# A minibinder against a Dysosmobacter DUF1016 domain

Target, a DUF1016 N-terminal domain-containing protein from Dysosmobacter sp.: MKQQNIPCAAAQKGEAMNVKKAADYSVMYRKLTEILARNLSQMDEIYAIGKAVSHRPEKGAAVAAAEFLQTNLPDRTGFSPRNVRRMRDFYKVYENDKLLLRLAMKIGWTLNVVIVEAALARDERK

Starting 65-residue binder: VPVDLSDVSDDELDRLYELARRAFERIRERGRSVSRARRLMRSSFPGARPTEGREAFDAVLAADD

A model of the two together, with the target as the first chain:
Amino acid sequence: MKQQNIPCAAAQKGEAMNVKKAADYSVMYRKLTEILARNLSQMDEIYAIGKAVSHRPEKGAAVAAAEFLQTNLPDRTGFSPRNVRRMRDFYKVYENDKLLLRLAMKIGWTLNVVIVEAALARDERK
Amino acid sequence: VPVDLSDVSDDELDRLYELARRAFERIRERGRSVSRARRLMRSSFPGARPTEGREAFDAVLAADD
Repeated sequence: MKQQNIPCAAAQKGEAMNVKKAADYSVMYRKLTEILARNLSQMDEIYAIGKAVSHRPEKGAAVAAAEFLQTNLPDRTGFSPRNVRRMRDFYKVYENDKLLLRLAMKIGWTLNVVIVEAALARDERK
Repeated sequence: VPVDLSDVSDDELDRLYELARRAFERIRERGRSVSRARRLMRSSFPGARPTEGREAFDAVLAADD
């Protein structure tokens, strides 16, 4: 009788399923729905999405938000989990400086991604 | 269309220059190509006033590291 019932196989299956990020995102999804309904400019929408996601500190928040946005805006691109994390980071860089935010709004998303990612990329490098 | 920064203060503008300069320097310190960032940053601030922050920003962008 081989008894390997406690081996790594069960731990691996449990590990693969142990992330259940479902119900905790209801408030975030409602905020995202409101943002989408406002028809904001691109940069205002990015900031608002970043703010909504920033209220959830766990890493699954950006993935959940990205899936939600892609489902609700299938005809748009730019809502990958990485880009949603960039939107959160954009919010964090400018949340305490509305005047600088207005300048950032003028220079567009492409340069802002370069600035924000370079300034905060240490987390992603780990 | 060109970026119009004439309605912002020198202090505000210098904060944006510093943020952009620091981003550029971090890309270079990590050994990554700065060519795209240099082009984007130059095209984003073509008409800005010659502030002290602009001079430092321009110098960093011009350097041949």

The site was a largely helical, hydrophobic surface running from target Y94 to R125. The binder laid helix 1 along target L100, L103, I107 and I115, helix 2 against I107, T110 and L111, and its N-terminal loop beside K106. All structures and binding outcomes here were computed, not measured. Every mutation refers to the binder, and each mutant was built from and compared with the current lead, initially the starting design.

## The N-terminal loop and helix 1

The first mutant combined D7S and L19E. D7 had formed a salt bridge with target K106, and L19 had rested against target Y94 and I115. The result was a large predicted loss, with no reliable placement of the binder. Burying a carboxylate in a hydrophobic patch was probably costly, though the removed salt bridge may also have mattered.

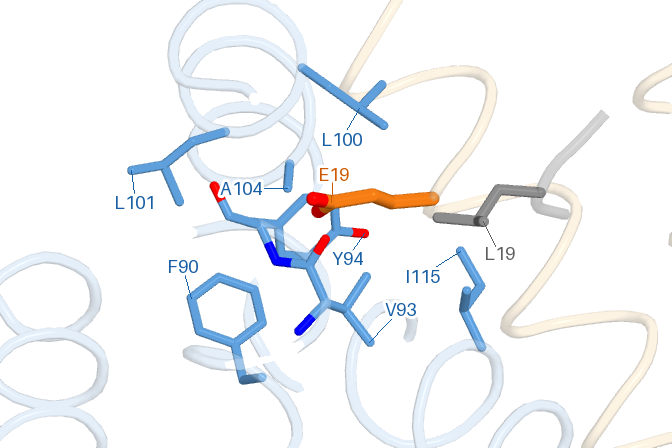
L19E overlaid on the earlier pose near target Y94, L100 and I115, with the old side chain gray, the new one orange and target residues blue. These views use one predicted model apiece and draw its polar contacts as dashes; the discussion ignores those that don't recur across predictions.

V8L, R15E and S35R came next. V8 had touched target L103, R15 had paired with target D97, and S35 had no persistent partner. This mutant was predicted to bind far more tightly and became the current lead. L8 reached both L103 and K106, E15 lay against L103, and R35 stayed free. Fuller coverage of L103 may have helped, but no mutation was tested alone.

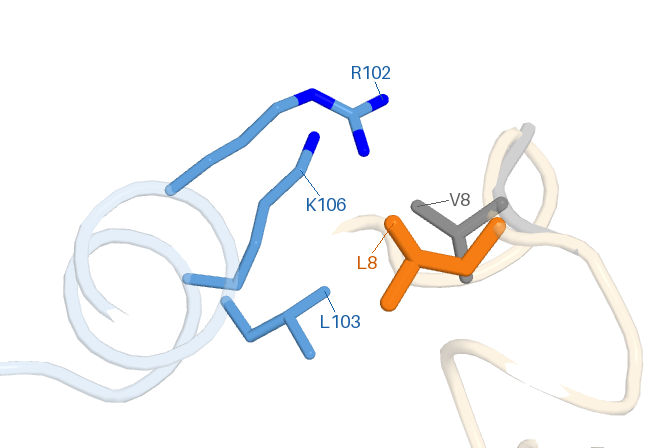
V8L beside target R102, L103 and K106, with the old binder overlaid on the new pose.

## Helix 2 and the length of helix 1

D7E and S44N altered the salt bridge to target K106 and a serine that grazed target L111. Together they were predicted to impair binding severely. N44 contacted L111, but the pose shifted, and E7 and binder L5 both left K106. Loosening of the loop was a plausible cause, as was a polar amide against leucine.

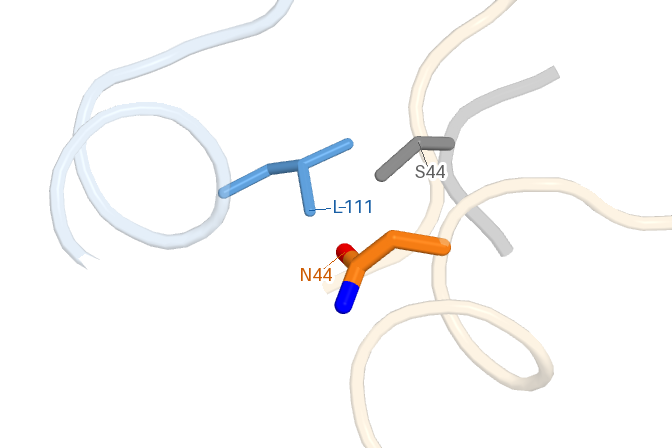
S44N beside target L111.

E25V replaced a helix 1 glutamate that had no lasting contact with the target. Predicted binding was essentially unchanged, and the mutation was not kept. Valine found no partner either.

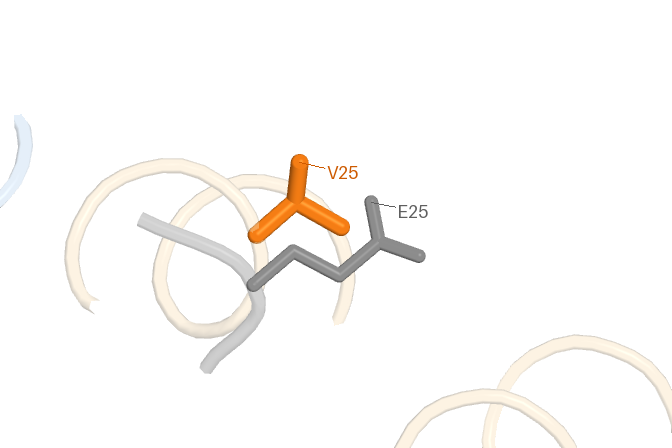
E25V, with no target residue close enough to draw.

L19K and R30Q changed a leucine lying against target L100 and I115 and an arginine touching target A121. The mutant was expected to be a much weaker binder and could not be placed with confidence. Both charges tried at position 19 had now accompanied large losses, suggesting a need for a nonpolar side chain, though neither was isolated.

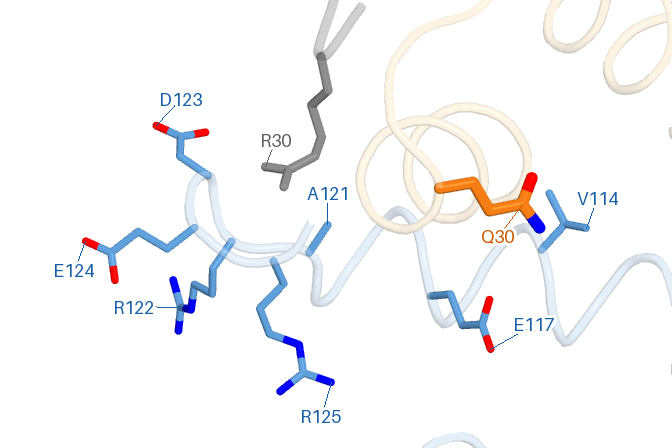
R30Q overlaid on the earlier pose near target E117, A121 and R122.

L8P, L40Q and F45T removed side chains that met target L103 and K106, touched T110, and brushed I107, respectively. This mutant was far inferior by the score, and no dependable complex emerged. Proline could have distorted the loop, while the other mutations reduced helix 2's hydrophobic surface.

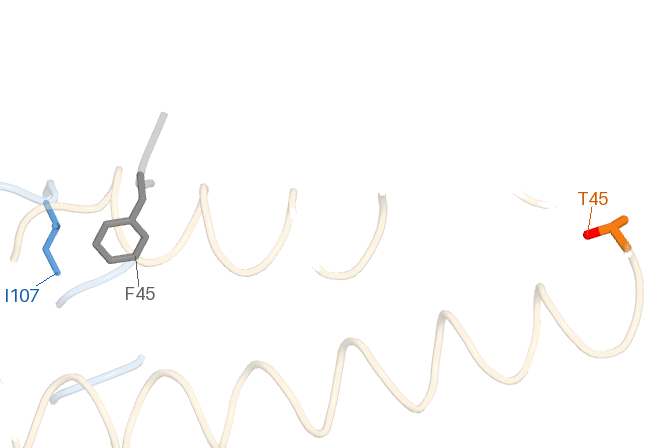
F45T overlaid on the earlier pose beside target I107.

E25V returned with S44T, pairing the noncontacting glutamate with the serine at the edge of target L111. A predicted gain made this the current lead. T44 contacted both I107 and L111, while V25 remained clear of the target. Since E25V alone had been neutral, threonine's extra methyl group probably helped by filling a small hydrophobic gap.

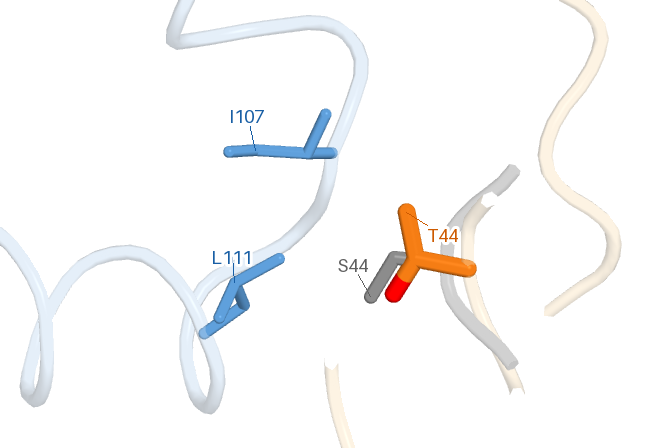
S44T beside target I107 and L111.

L8W and T44L enlarged the residues facing target L103 and the I107/L111 pair, respectively. The mutant was predicted to bind much more weakly, and its position on the target was uncertain. Either side chain may have been too bulky.

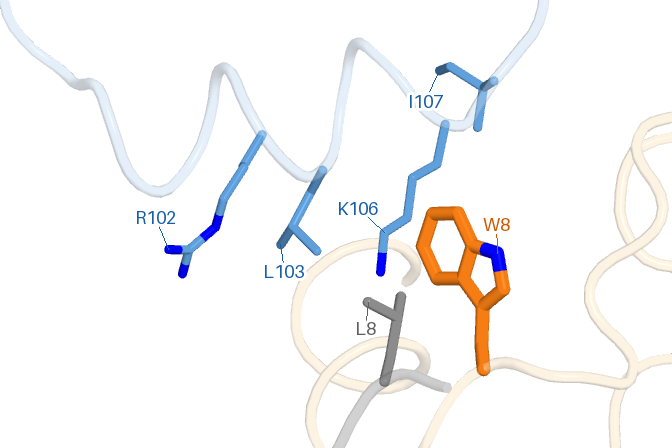
L8W near target R102, L103, K106 and I107.

A20T and L40H changed an alanine skimming target I115 and a leucine against target T110 and L111. A large predicted loss followed. T20 lightly touched L111 and I115, H40 kept leucine's partners, and binder R30 lost its hydrogen bond to the target R122 backbone. Added polarity may have suited this nonpolar face poorly.

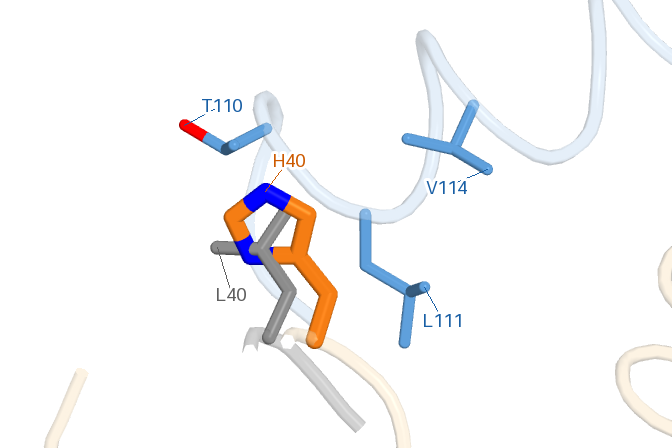
L40H beside target T110, L111 and V114.

## The helix ends and adjoining loops

R30I and A37W replaced an arginine hydrogen-bonded to the backbone of target A121 and R122, and an alanine just reaching target V114. The pair was predicted to impair binding sharply, leaving no trustworthy binding mode. Isoleucine could not supply those hydrogen bonds, and tryptophan may have crowded V114.

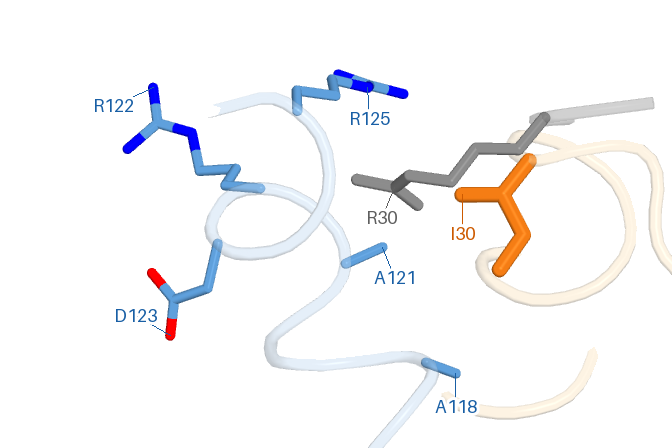
R30I near target A118, A121 and R122.

P46A changed a loop proline after helix 2 that made no regular target contact. The mutant was superior by the score and became the current lead. A46 made none either, and binder L40 lost touch with target L111, so the contacts did not explain the gain.

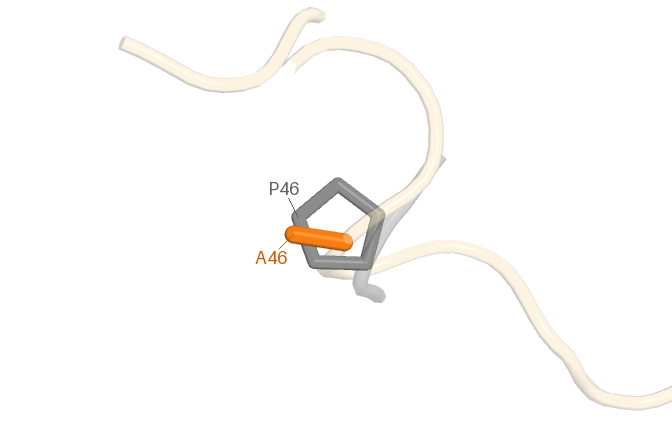
P46A, with no target residue within drawing range.

L5Q, I27F and R30Q altered residues touching target K106, A118 and the A121/R122 loop, respectively. Predicted binding held about level, and the current lead stayed. Q5 disengaged, but binder V3 and D4 met K106. F27 spread over target V114, E117 and A118, and Q30 hydrogen-bonded to the A118 backbone. New contacts may have offset lost ones; arginine was evidently dispensable at 30 in this combination.

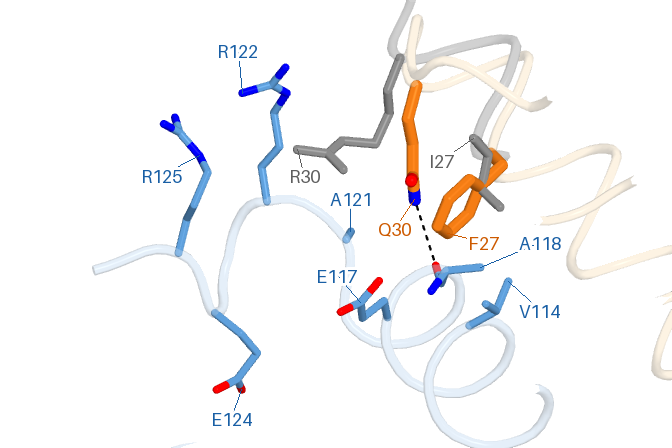
R30Q and I27F near target V114, E117, A118, A121 and R122.

L8F changed only the leucine against target L103 and K106. This mutant was expected to be a far weaker binder. F8 kept both partners, but binder L5 and D7 lost K106, and R30 lost its bond to target R122. The ring probably displaced the loop, consistent with the earlier mutant carrying tryptophan here.

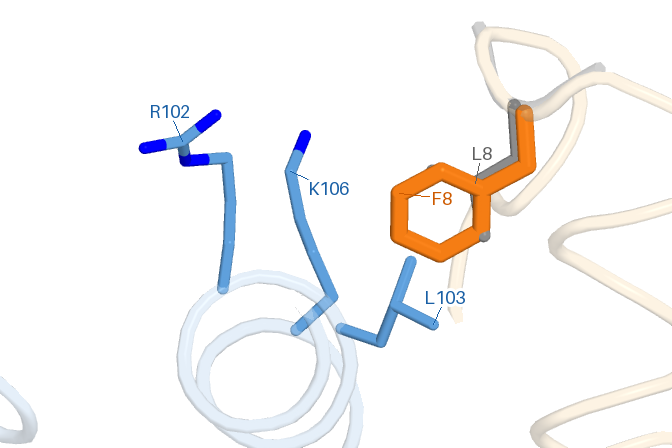
L8F beside target R102, L103 and K106.

## The target's I107/L111 patch and the rim

A20F, V25E and T44R changed the alanine near target I115, the noncontacting valine, and the threonine against target I107 and L111. The predicted loss was large. F20 reached I107, L111 and I115, E25 stayed free, and R44 touched only L111. Binder R32 gained a salt bridge to target E117, but I27 left A118 and R30 lost its R122 bond. Central bulk may have pried the end of helix 1 away.

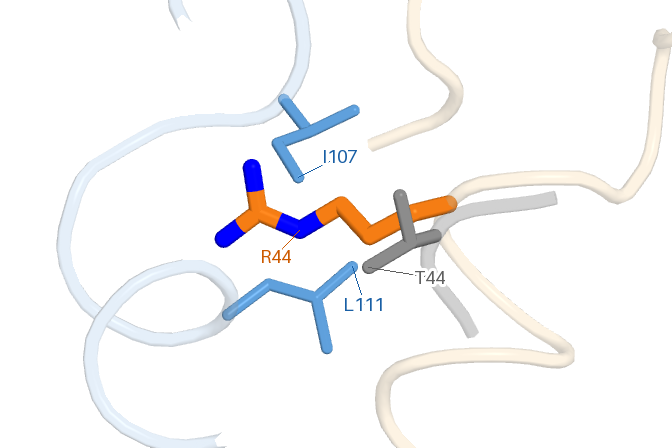
T44R beside target I107 and L111.

E29R reversed the charge of a residue that shared a backbone-mediated hydrogen bond with target R125. The score hardly moved, and the mutation was dropped. R29 had no steady partner and binder R30 lost its R122 bond, suggesting that these rim hydrogen bonds contributed little.

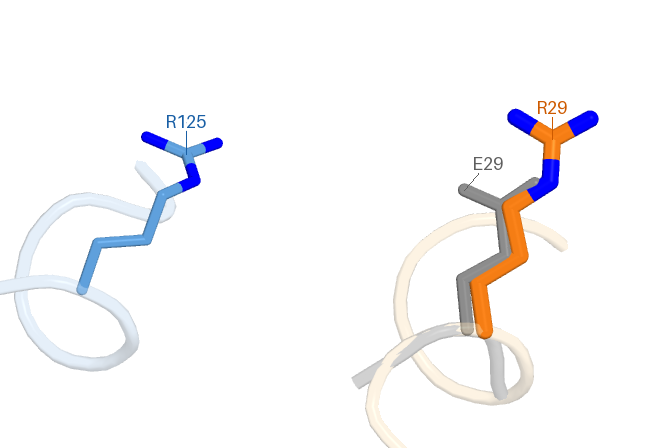
E29R near target R125.

D7E, Y17L and T44R changed the partner of target K106, a tyrosine without stable target contacts, and the threonine against target I107 and L111. This mutant was predicted to bind more weakly. E7 kept the salt bridge, L17 stayed free, and R44 touched L111 and hydrogen-bonded to the I107 backbone. Binder L5 lost K106 and R30 lost R122. Arginine may have fitted the hydrophobic patch less well than threonine, although it was never tested alone.

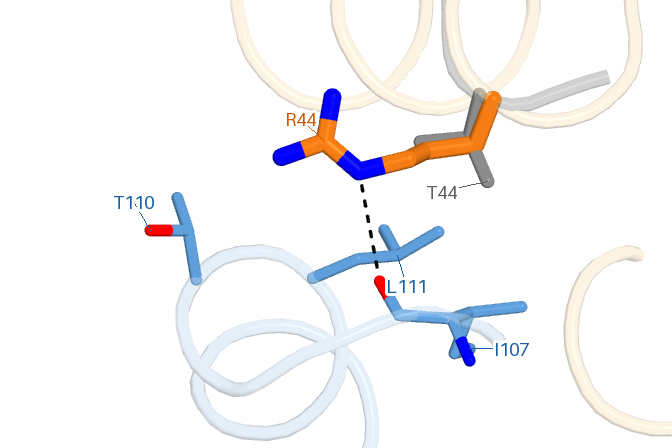
T44R near target I107, T110 and L111.

## What the target wants

The best design carried V8L, R15E, E25V, S35R, S44T and P46A. It had a confidently modelled interface and was predicted to bind far more tightly than the start.

Final binder: VPVDLSDLSDDELDELYELARRAFVRIRERGRSVRRARRLMRSTFAGARPTEGREAFDAVLAADD

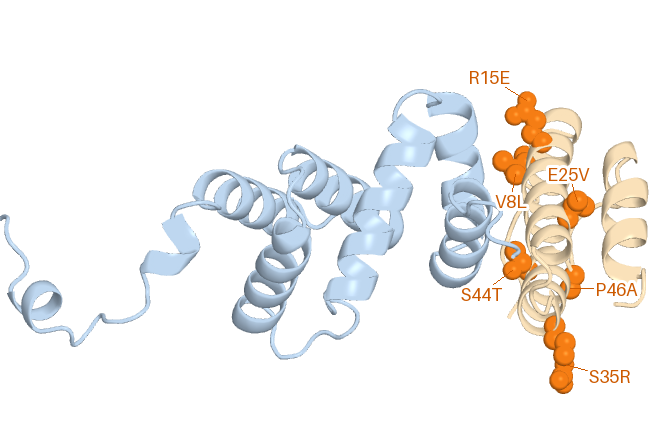
The final complex, with the target pale blue, the binder pale orange and side chains differing from the start as orange spheres.

The predictions favored a closely fitted hydrophobic core: binder L8, L16, L19 and A23 along target L100, L103, I107 and I115, with L40, M41 and T44 covering I107, T110 and L111. Position 8 did best with leucine, and position 44 with compact threonine. Alanine was preferred to proline at 46, for unclear reasons.

Around that core, binder D7 and E12 formed salt bridges with target K106 and R102, and E15 lay against L103. Binder R26, I27 and R30 met the A118–R122 stretch, where some rearrangement was tolerated and a hydrogen-bonding side chain at 30 seemed the safer choice.

The clearest thing to avoid was an aromatic ring at 8. Charge at 19, polar replacements at 40, larger residues at 20, 37 or 44, and changes to D7 also accompanied predicted losses, though only in combination with other mutations.